Nanobody design against a bAvd-like domain-containing protein

The starting design is a 121-residue nanobody (VHH) that lies across a mostly helical face of its target, a bAvd-like domain-containing protein from Desulfobacterales. All structures and outcomes here are computed, and none has been measured. Residues are numbered sequentially along each chain, not by an antibody scheme.

Target sequence: MAKYEHLPIYKKAFELNVYFETIVRGFSRYHKYSLGTELRTSARDAVQLIIRANNTRDKNPILLELREHLEKIKLTIRLCKEVKAFNNFNSFQVAFNLVSDISRQNEGWLKSLRLKKQ

Starting nanobody: QVQLQESGGGLVQAGGSLRLSCAASGRTSSIAIMGWFRQAPGKEREFVAAIFLSLGSENYADSVKGRFTISRDNAKNTVYLQMNSLKPEDTAVYYCAALGDESKDGTFDYWGQGTQVTVSS

Backbone model:
């Protein structure tokens, strides 16, 4: 639809949201409405930040906010693994690699903005 | 259901290359993610690479990033893993795996038989 839909970082964040819906569907009732809700909400917020950054001239503050948000998602994924909210180890591996790749792309975006000012 | 058939494994010297193939058959329209996992003797199965069919993004484990490339030929329902700059640490049985759109918890429900990759020093 909009030009943000072709951004690699948007594609990965959208696919992370789809994957978290699948993962959380398998959470126990105890975890589904606590850590599971946190995962889903945080993933949606990440997509919204990417869209906002694309639509805003001064992107730096938004991408710094996204950095902090992605670190929160990584923490939540690790907590889910530790309390065994994930039903299998493969789901953790895929989820964590997706978030880590989004983080690396966000850092690349921040770097490109800094280099353009030089 | 979905059936997965791997091919392309073998013995190769360190620094060499191999290309693995995975052909999917059956209810292939229900596949949401295809990818590769590997298992070395005495170790847990670990993620290698995946391709998400909704928007086509590729995802790689850090240990293989820059050396391995996953690709897909949608017309043939086939996924490839091009493995370059192979190291002895890459020695493992490589499994093709698929996640169907009916998955309840992100489980890869469909697995191939595995193909051995051995990298000699």
């Amino acid at each position: 639809m909009a030009k943000y839909e072709h951004l690699p970082i948007y594609k990965k964040a959208f696919e992370l949201n789809v994957y978290f819906e699948t993962i959380v569907r398998g959470f126990s009732r105890y975890h589904k409405y606590s850590l599971g809700t946190e995962l889903r909400t945080s993933a949606r917020d990440a997509v919204q930040l990417i869209i906002r950054a694309n639509n805003t001239r001064d992107k730096n503050p938004i991408l710094l906010e996204l950095r902090e948000h992605l670190e929160k998602i990584k923490l939540t994924i690790r907590l889910c693994k530790e309390v065994k909210a994930f039903n299998n180890f493969n789901s953790f591996q895929v989820a964590f690699n997706l978030v880590s790749d989004i983080s690396r792309q966000n850092e690349g975006w921040l770097k490109s903005l800094r280099l353009k000012k030089q | 259901q979905v059936q997965l058939q791997e091919s392309g494994g073998g013995l190769v010297q360190a620094g060499g290359s191999l290309r693995l193939s995975c052909a999917a058959s059956g209810r292939t329209s229900s596949i949401a993610i295809m990818g590769w996992f590997r298992q070395a003797p005495g170790k847990e199965r670990e993620f290698v690479a995946a391709i998400f069919l909704s928007l086509g993004s590729e995802n790689y484990a850090d240990s293989v990033k820059g050396r391995f490339t996953i690709s897909r030929d949608n017309a043939k329902n086939t996924v490839y893993l091009q493995m370059n700059s192979l190291k002895p640490e890459d020695t493992a049985v490589y499994y093709c795996a698929a996640l169907g759109d009916e998955s309840k918890d992100g489980t890869f429900d469909y697995w191939g038989q595995g193909t051995q990759v051995t990298v000699s020093s």

In CDR2, binder F52 rests against target E15 and L98, binder L55 against target K11, F14 and E15, and binder S54 and S57 hydrogen-bond to E15. In CDR1, binder I33 touches target Y19. CDR3 reaches target R25, G26, N87, N88 and S91, largely through backbone hydrogen bonds. In the framework, binder F37 and F47 cover target N90, Q93, V94 and N97, while binder D62 and K65 form salt bridges with target R104 and D101, respectively.

Each variant is built on and compared with the baseline, the best design so far. Changes always refer to the binder.

With S57K/N59M, predicted affinity falls sharply. The CDR2 pair S57 and N59 normally provides a hydrogen bond to target E15 and packing against target N97 and L98. Lysine might be expected to suit a glutamate, but the variant cannot be placed reliably on the target, and the two changes cannot be separated.

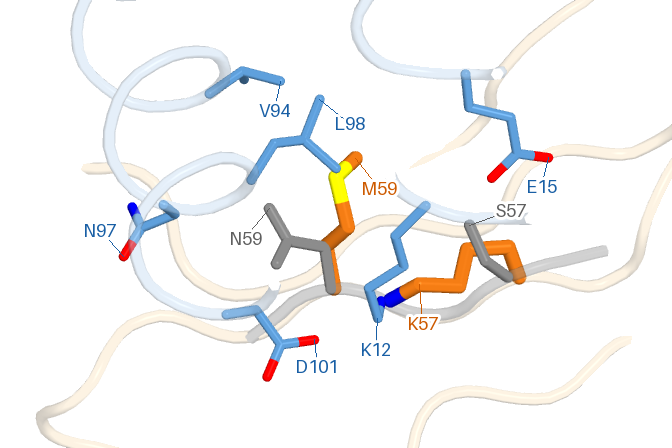
S57K/N59M overlaid on the baseline pose near target K12, E15, N97 and L98, with old side chains gray, new ones orange and target residues blue. Throughout, dashed lines are the polar contacts of just the one model drawn; the discussion ignores those that don't recur across predictions.

L55F/S57P/N59Q brings a large fall in predicted affinity. Phenylalanine adds bulk where L55 fits against target K11, F14 and E15, proline removes a hydroxyl and constrains the loop, and glutamine lengthens the side chain beside target L98. No dependable pose emerges to show which matters most.

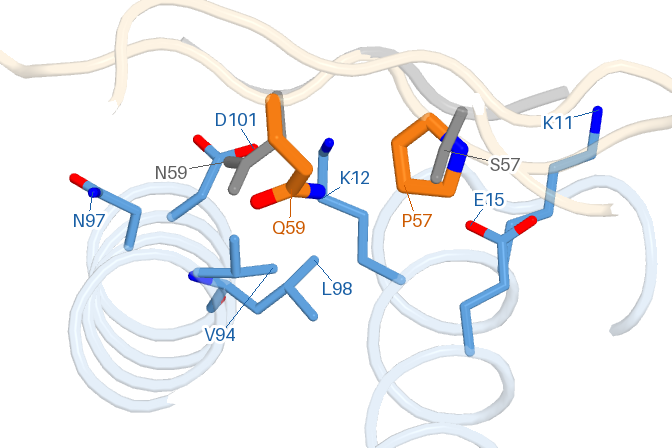
S57P and N59Q overlaid on the baseline pose, with target K12, E15, N97 and L98.

Predicted affinity falls for F52W/S57G, and the binding mode becomes uncertain. Tryptophan may be too large for the space F52 fills between target E15 and L98, while glycine gives up the serine hydroxyl.

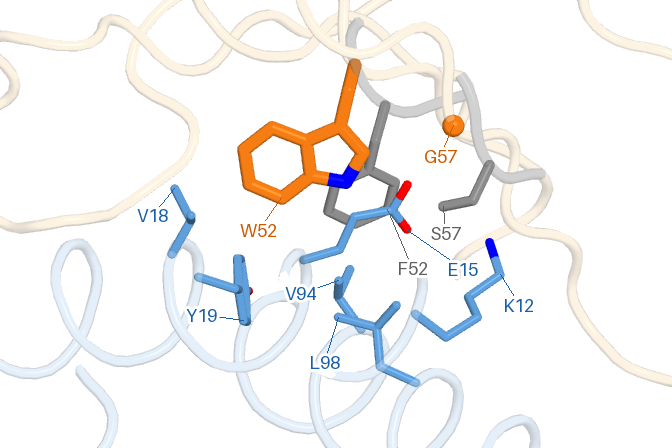
F52W/S57G among target E15, V18, Y19 and L98.

S57R alone makes predicted affinity fall steeply. The serine's hydrogen bond to target E15 gives way to no trustworthy pose at all. Since target K11 and K12 lie near E15, a long, positive side chain probably meets both crowding and repulsion, which could also apply to the earlier lysine.

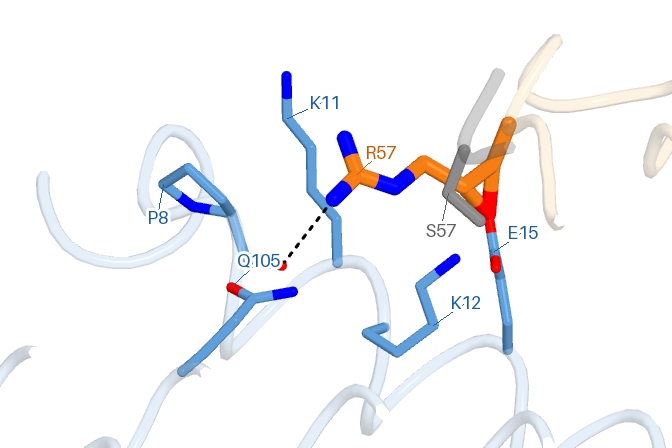
S57R beside target K11, K12 and E15.

For L55H/E58Y/K104Y, predicted affinity falls a long way. Histidine puts a polar ring where leucine meets target F14. Binder E58 and K104 bond to target K12 and G26 through their backbones, which tyrosines could in principle still do. Without a convincing model of the complex, the cause stays open.

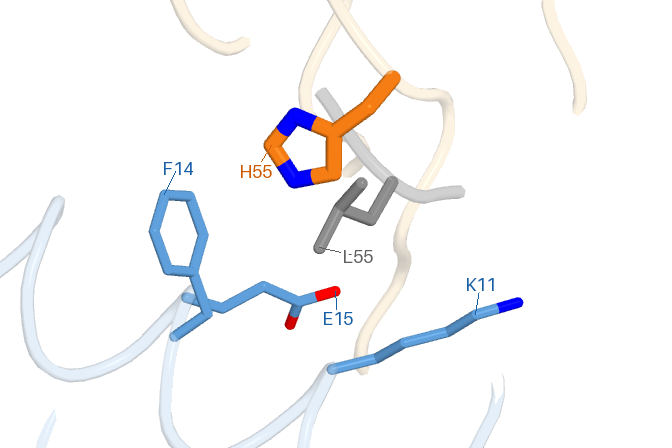
L55H next to target K11, F14 and E15.

Predicted affinity rises with D105S. In CDR3, the aspartate packs against and hydrogen-bonds to target N87, with a backbone bond to target S91, whereas serine has only a backbone bond to N87. Around it, binder L99 gains contact with target T22 and binder T107 with N87. Binder D101 takes over from S103 in bonding to target R25, and backbone bonds to target G26 and Y19 disappear. The smaller, neutral residue seems to let the loop settle differently. This variant becomes the baseline.

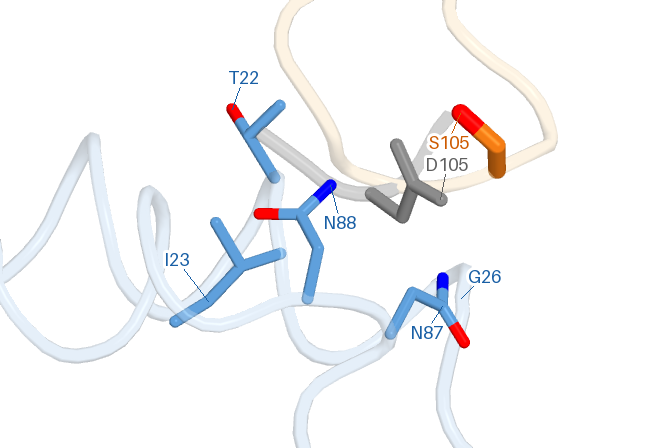
D105S with target T22, I23, G26, N87 and N88.

I33S/L55P causes a steep fall in predicted affinity and leaves the pose unresolved. Serine offers little surface to replace I33 against target Y19, and proline shortens the side chain facing target F14 while restricting CDR2. Either loss of hydrophobic packing could be responsible.

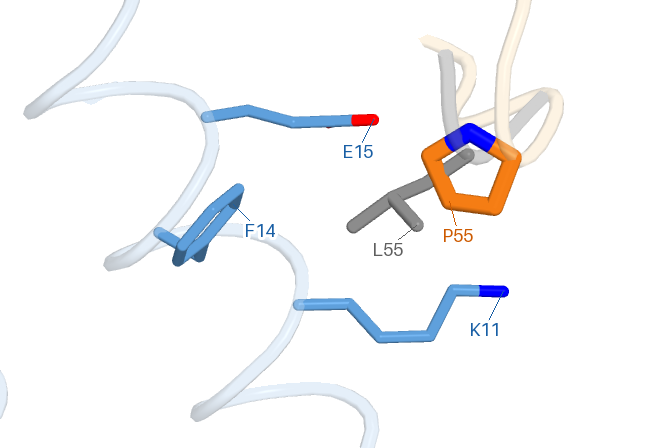
L55P overlaid on the baseline pose, facing target K11, F14 and E15.

D101S/E102D/S105T leaves predicted affinity essentially level. Binder positions 101 and 105 keep their backbone bonds to target R25 and N87, and position 102 only grazes R25 either way. Contacts made through the backbone plausibly tolerate such modest changes. The baseline is unchanged.

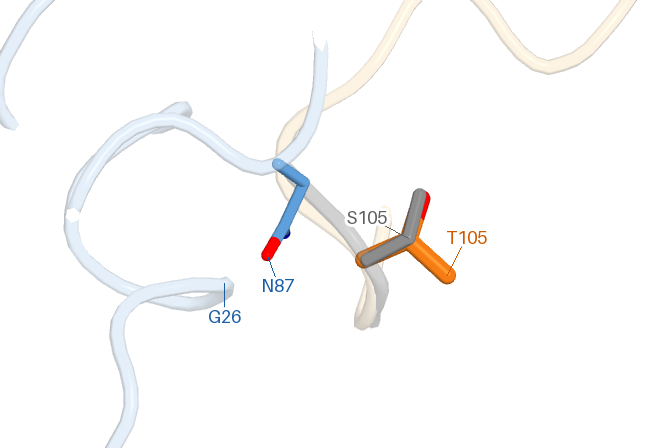
S105T near target G26 and N87.

Under L55N/S57T, predicted affinity falls heavily. Asparagine makes no lasting contact where leucine covered target K11, F14 and E15. Threonine packs against target K12 and E15 but lacks the serine's hydrogen bonds to E15. Every replacement of L55 has accompanied a large fall, suggesting that its nonpolar shape matters, although none is tested alone.

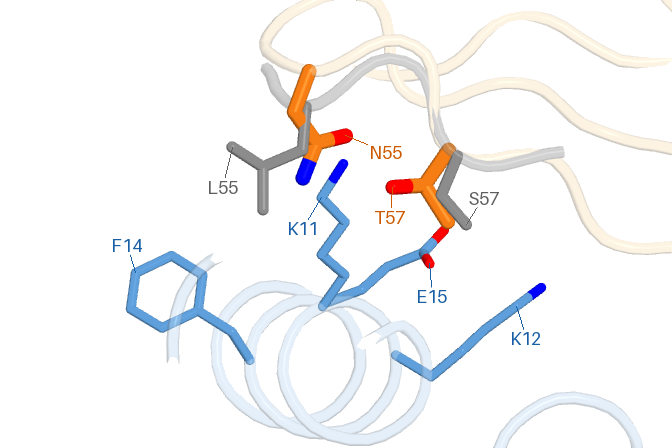
L55N/S57T against target K11, K12, F14 and E15.

F52G/G106N sends predicted affinity down steeply, with no credible pose. Glycine removes the ring between target E15 and L98, probably leaving a gap. Asparagine adds a polar side chain where G106 skims target T22, I23, G26 and S91, and there may be too little room for it.

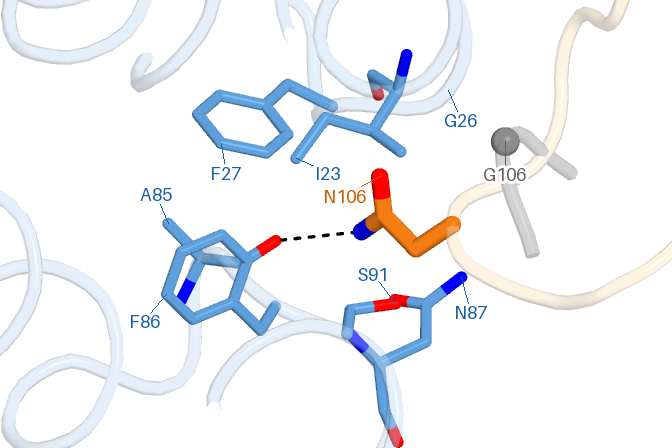
G106N surrounded by target I23, G26, F27, F86, N87 and S91.

With G56D/K104R/T107G, predicted affinity rises. Binder D56 has no persistent contact where glycine grazed target E15, and R104, like the lysine, only brushes target G26. G107 gives up the threonine's packing on target N87 and N88 and lies lightly against I23 and S91. Elsewhere, binder F52 and L55 gain target V18 and binder F37 gains target V94, while L55 leaves target K11. The benefit may come from this reseating on hydrophobic residues, but no single change can be credited. All three carry forward.

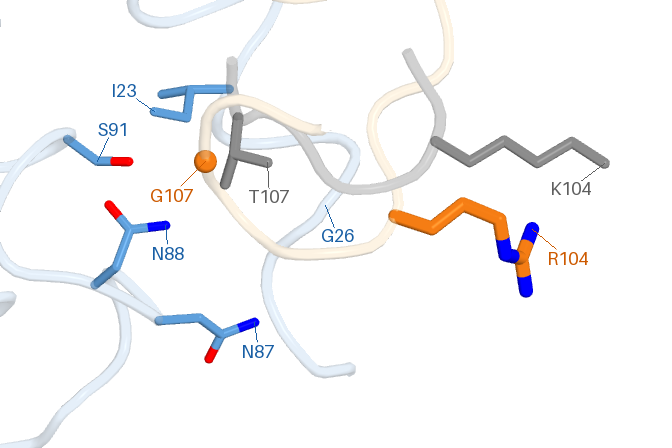
K104R and T107G near target I23, G26, N87, N88 and S91.

Predicted affinity falls with S105Y/G106M. Tyrosine loses the serine's backbone bond to target N87. Methionine packs against target G26, F27 and N87 and keeps the backbone bond to S91, but the glycine's bond to G26 is gone, as is the one from binder R45 to target N90. The added bulk apparently costs more in hydrogen bonding than it returns in packing.

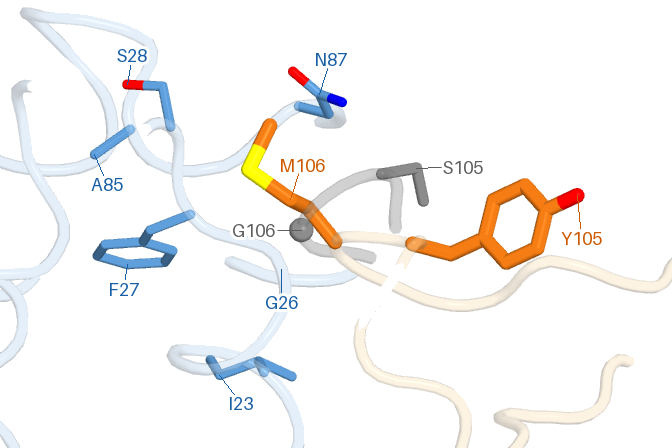
S105Y/G106M beside target I23, G26, F27 and N87.

For S57T/E102D, predicted affinity rises. Here, with L55 in place, threonine both hydrogen-bonds to and packs against target E15, as the serine does. Position 102 stays clear of the target before and after. Binder R45 gains packing on target N90, and binder F108 on target Y19. Threonine's extra methyl may steady CDR2, but the local contacts do not explain the gain, and neither change is isolated. Both join the baseline.

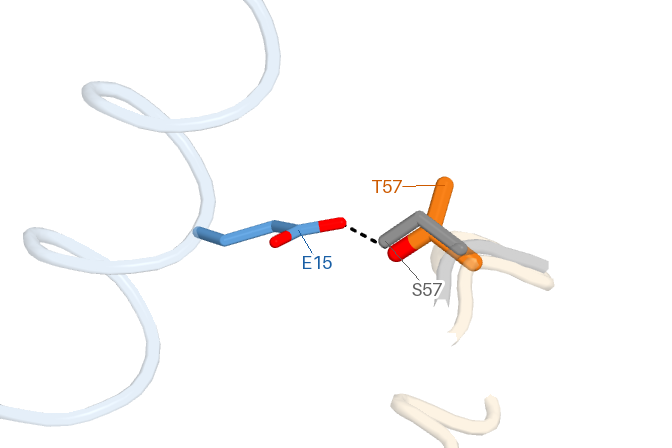
S57T next to target E15.

G100L/G106A makes predicted affinity rise. Leucine, like the glycine before it, hardly meets target T22. Alanine keeps the backbone bond to target N87 and trades the one to G26 for packing against G26, F27 and F86. Binder F108 gains backbone bonds to target N87, N88 and S91, while binder S105 lets go of N87. A methyl may be just the size this recess accepts, though L100 could also help shape the loop. The pair carries forward.

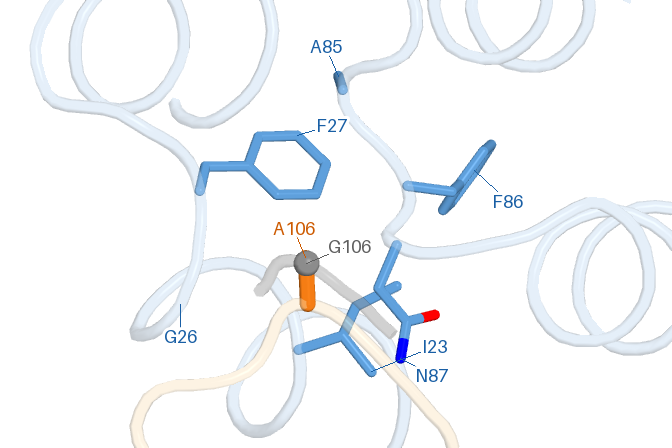
G106A among target I23, G26, F27, F86 and N87.

With S54R/D101S/A106G, predicted affinity falls. Arginine only skims target F14 and E15, where the serine is by now out of steady contact, and S101 preserves the backbone bond to target R25. Glycine gives up the alanine's packing and its bond to target N87. Binder L55 and S103 gain contacts, but binder E44 loses target F89 and binder R45 loses its hydrogen bonds to N90. The result fits a useful role for the alanine methyl without proving it. The baseline stands.

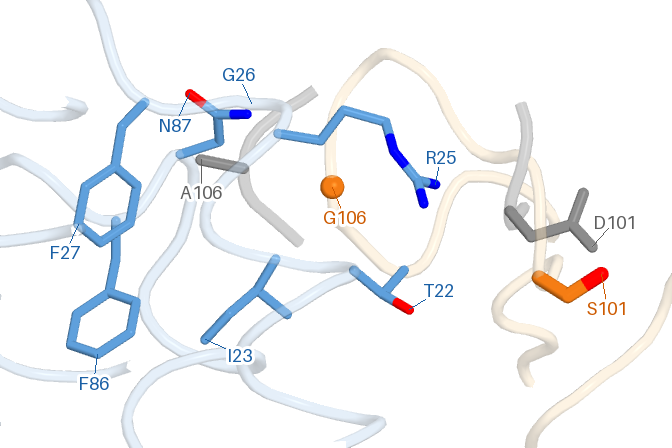
D101S and A106G with target T22, R25, G26, F27, F86 and N87.

I33D/G107L/D109W produces a large fall in predicted affinity, and no reliable complex is modelled. Aspartate puts a charge where I33 packs on target Y19. Leucine and tryptophan add bulk where G107 and D109 only brush the region around target N87, so crowding is also plausible.

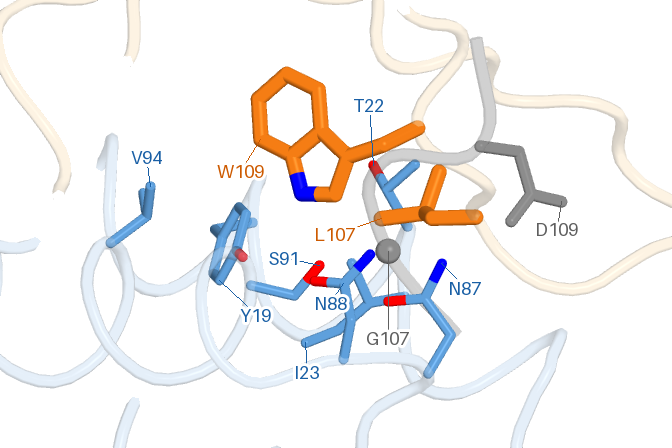
G107L and D109W overlaid on the baseline pose, near target Y19, I23, N87, N88 and S91.

The best design overall is the baseline reached with G100L/G106A. It carries G56D/S57T/G100L/E102D/K104R/D105S/G106A/T107G, has a confidently modelled interface, and is far above the starting design in predicted affinity.

Final nanobody: QVQLQESGGGLVQAGGSLRLSCAASGRTSSIAIMGWFRQAPGKEREFVAAIFLSLDTENYADSVKGRFTISRDNAKNTVYLQMNSLKPEDTAVYYCAALLDDSRSAGFDYWGQGTQVTVSS

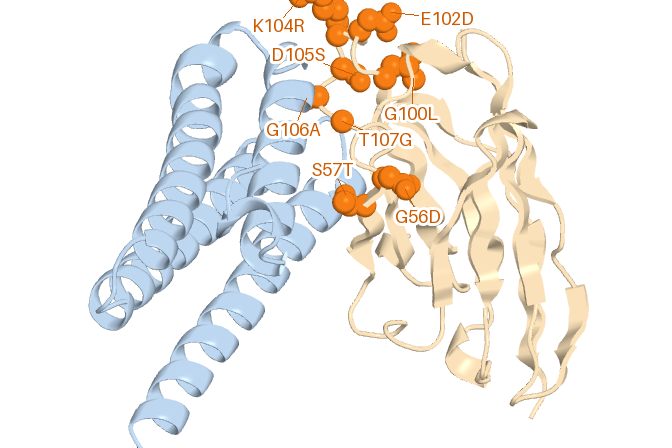
The final complex, with the target pale blue, the binder pale orange and side chains that differ from the start as orange spheres.

The predictions favor hydrophobic cover for the target helix carrying F14, E15, V18 and Y19, supplied by binder I33, F52 and L55. Target E15 suits a small hydroxyl side chain at binder position 57, with threonine in the best design and binder N59 adding hydrogen bonds to target K12 and E15. The framework, never varied, provides aromatic packing from F37 and F47 around target V94, bonds from R45 to target N90, and salt bridges from D62 and K65.

In CDR3, the predictions favor small residues at positions 105 to 107: serine or possibly threonine, then alanine against target G26, F27 and F86, then glycine. These appear to let the binder backbone bond to target N87, N88 and S91, with binder L99 and F108 packing alongside. They disfavor long, positive side chains at position 57, bulk at positions 105 to 107, and replacement of I33, F52 or L55. Only D105S and S57R are tested alone, so the other preferences are inferred from combined changes.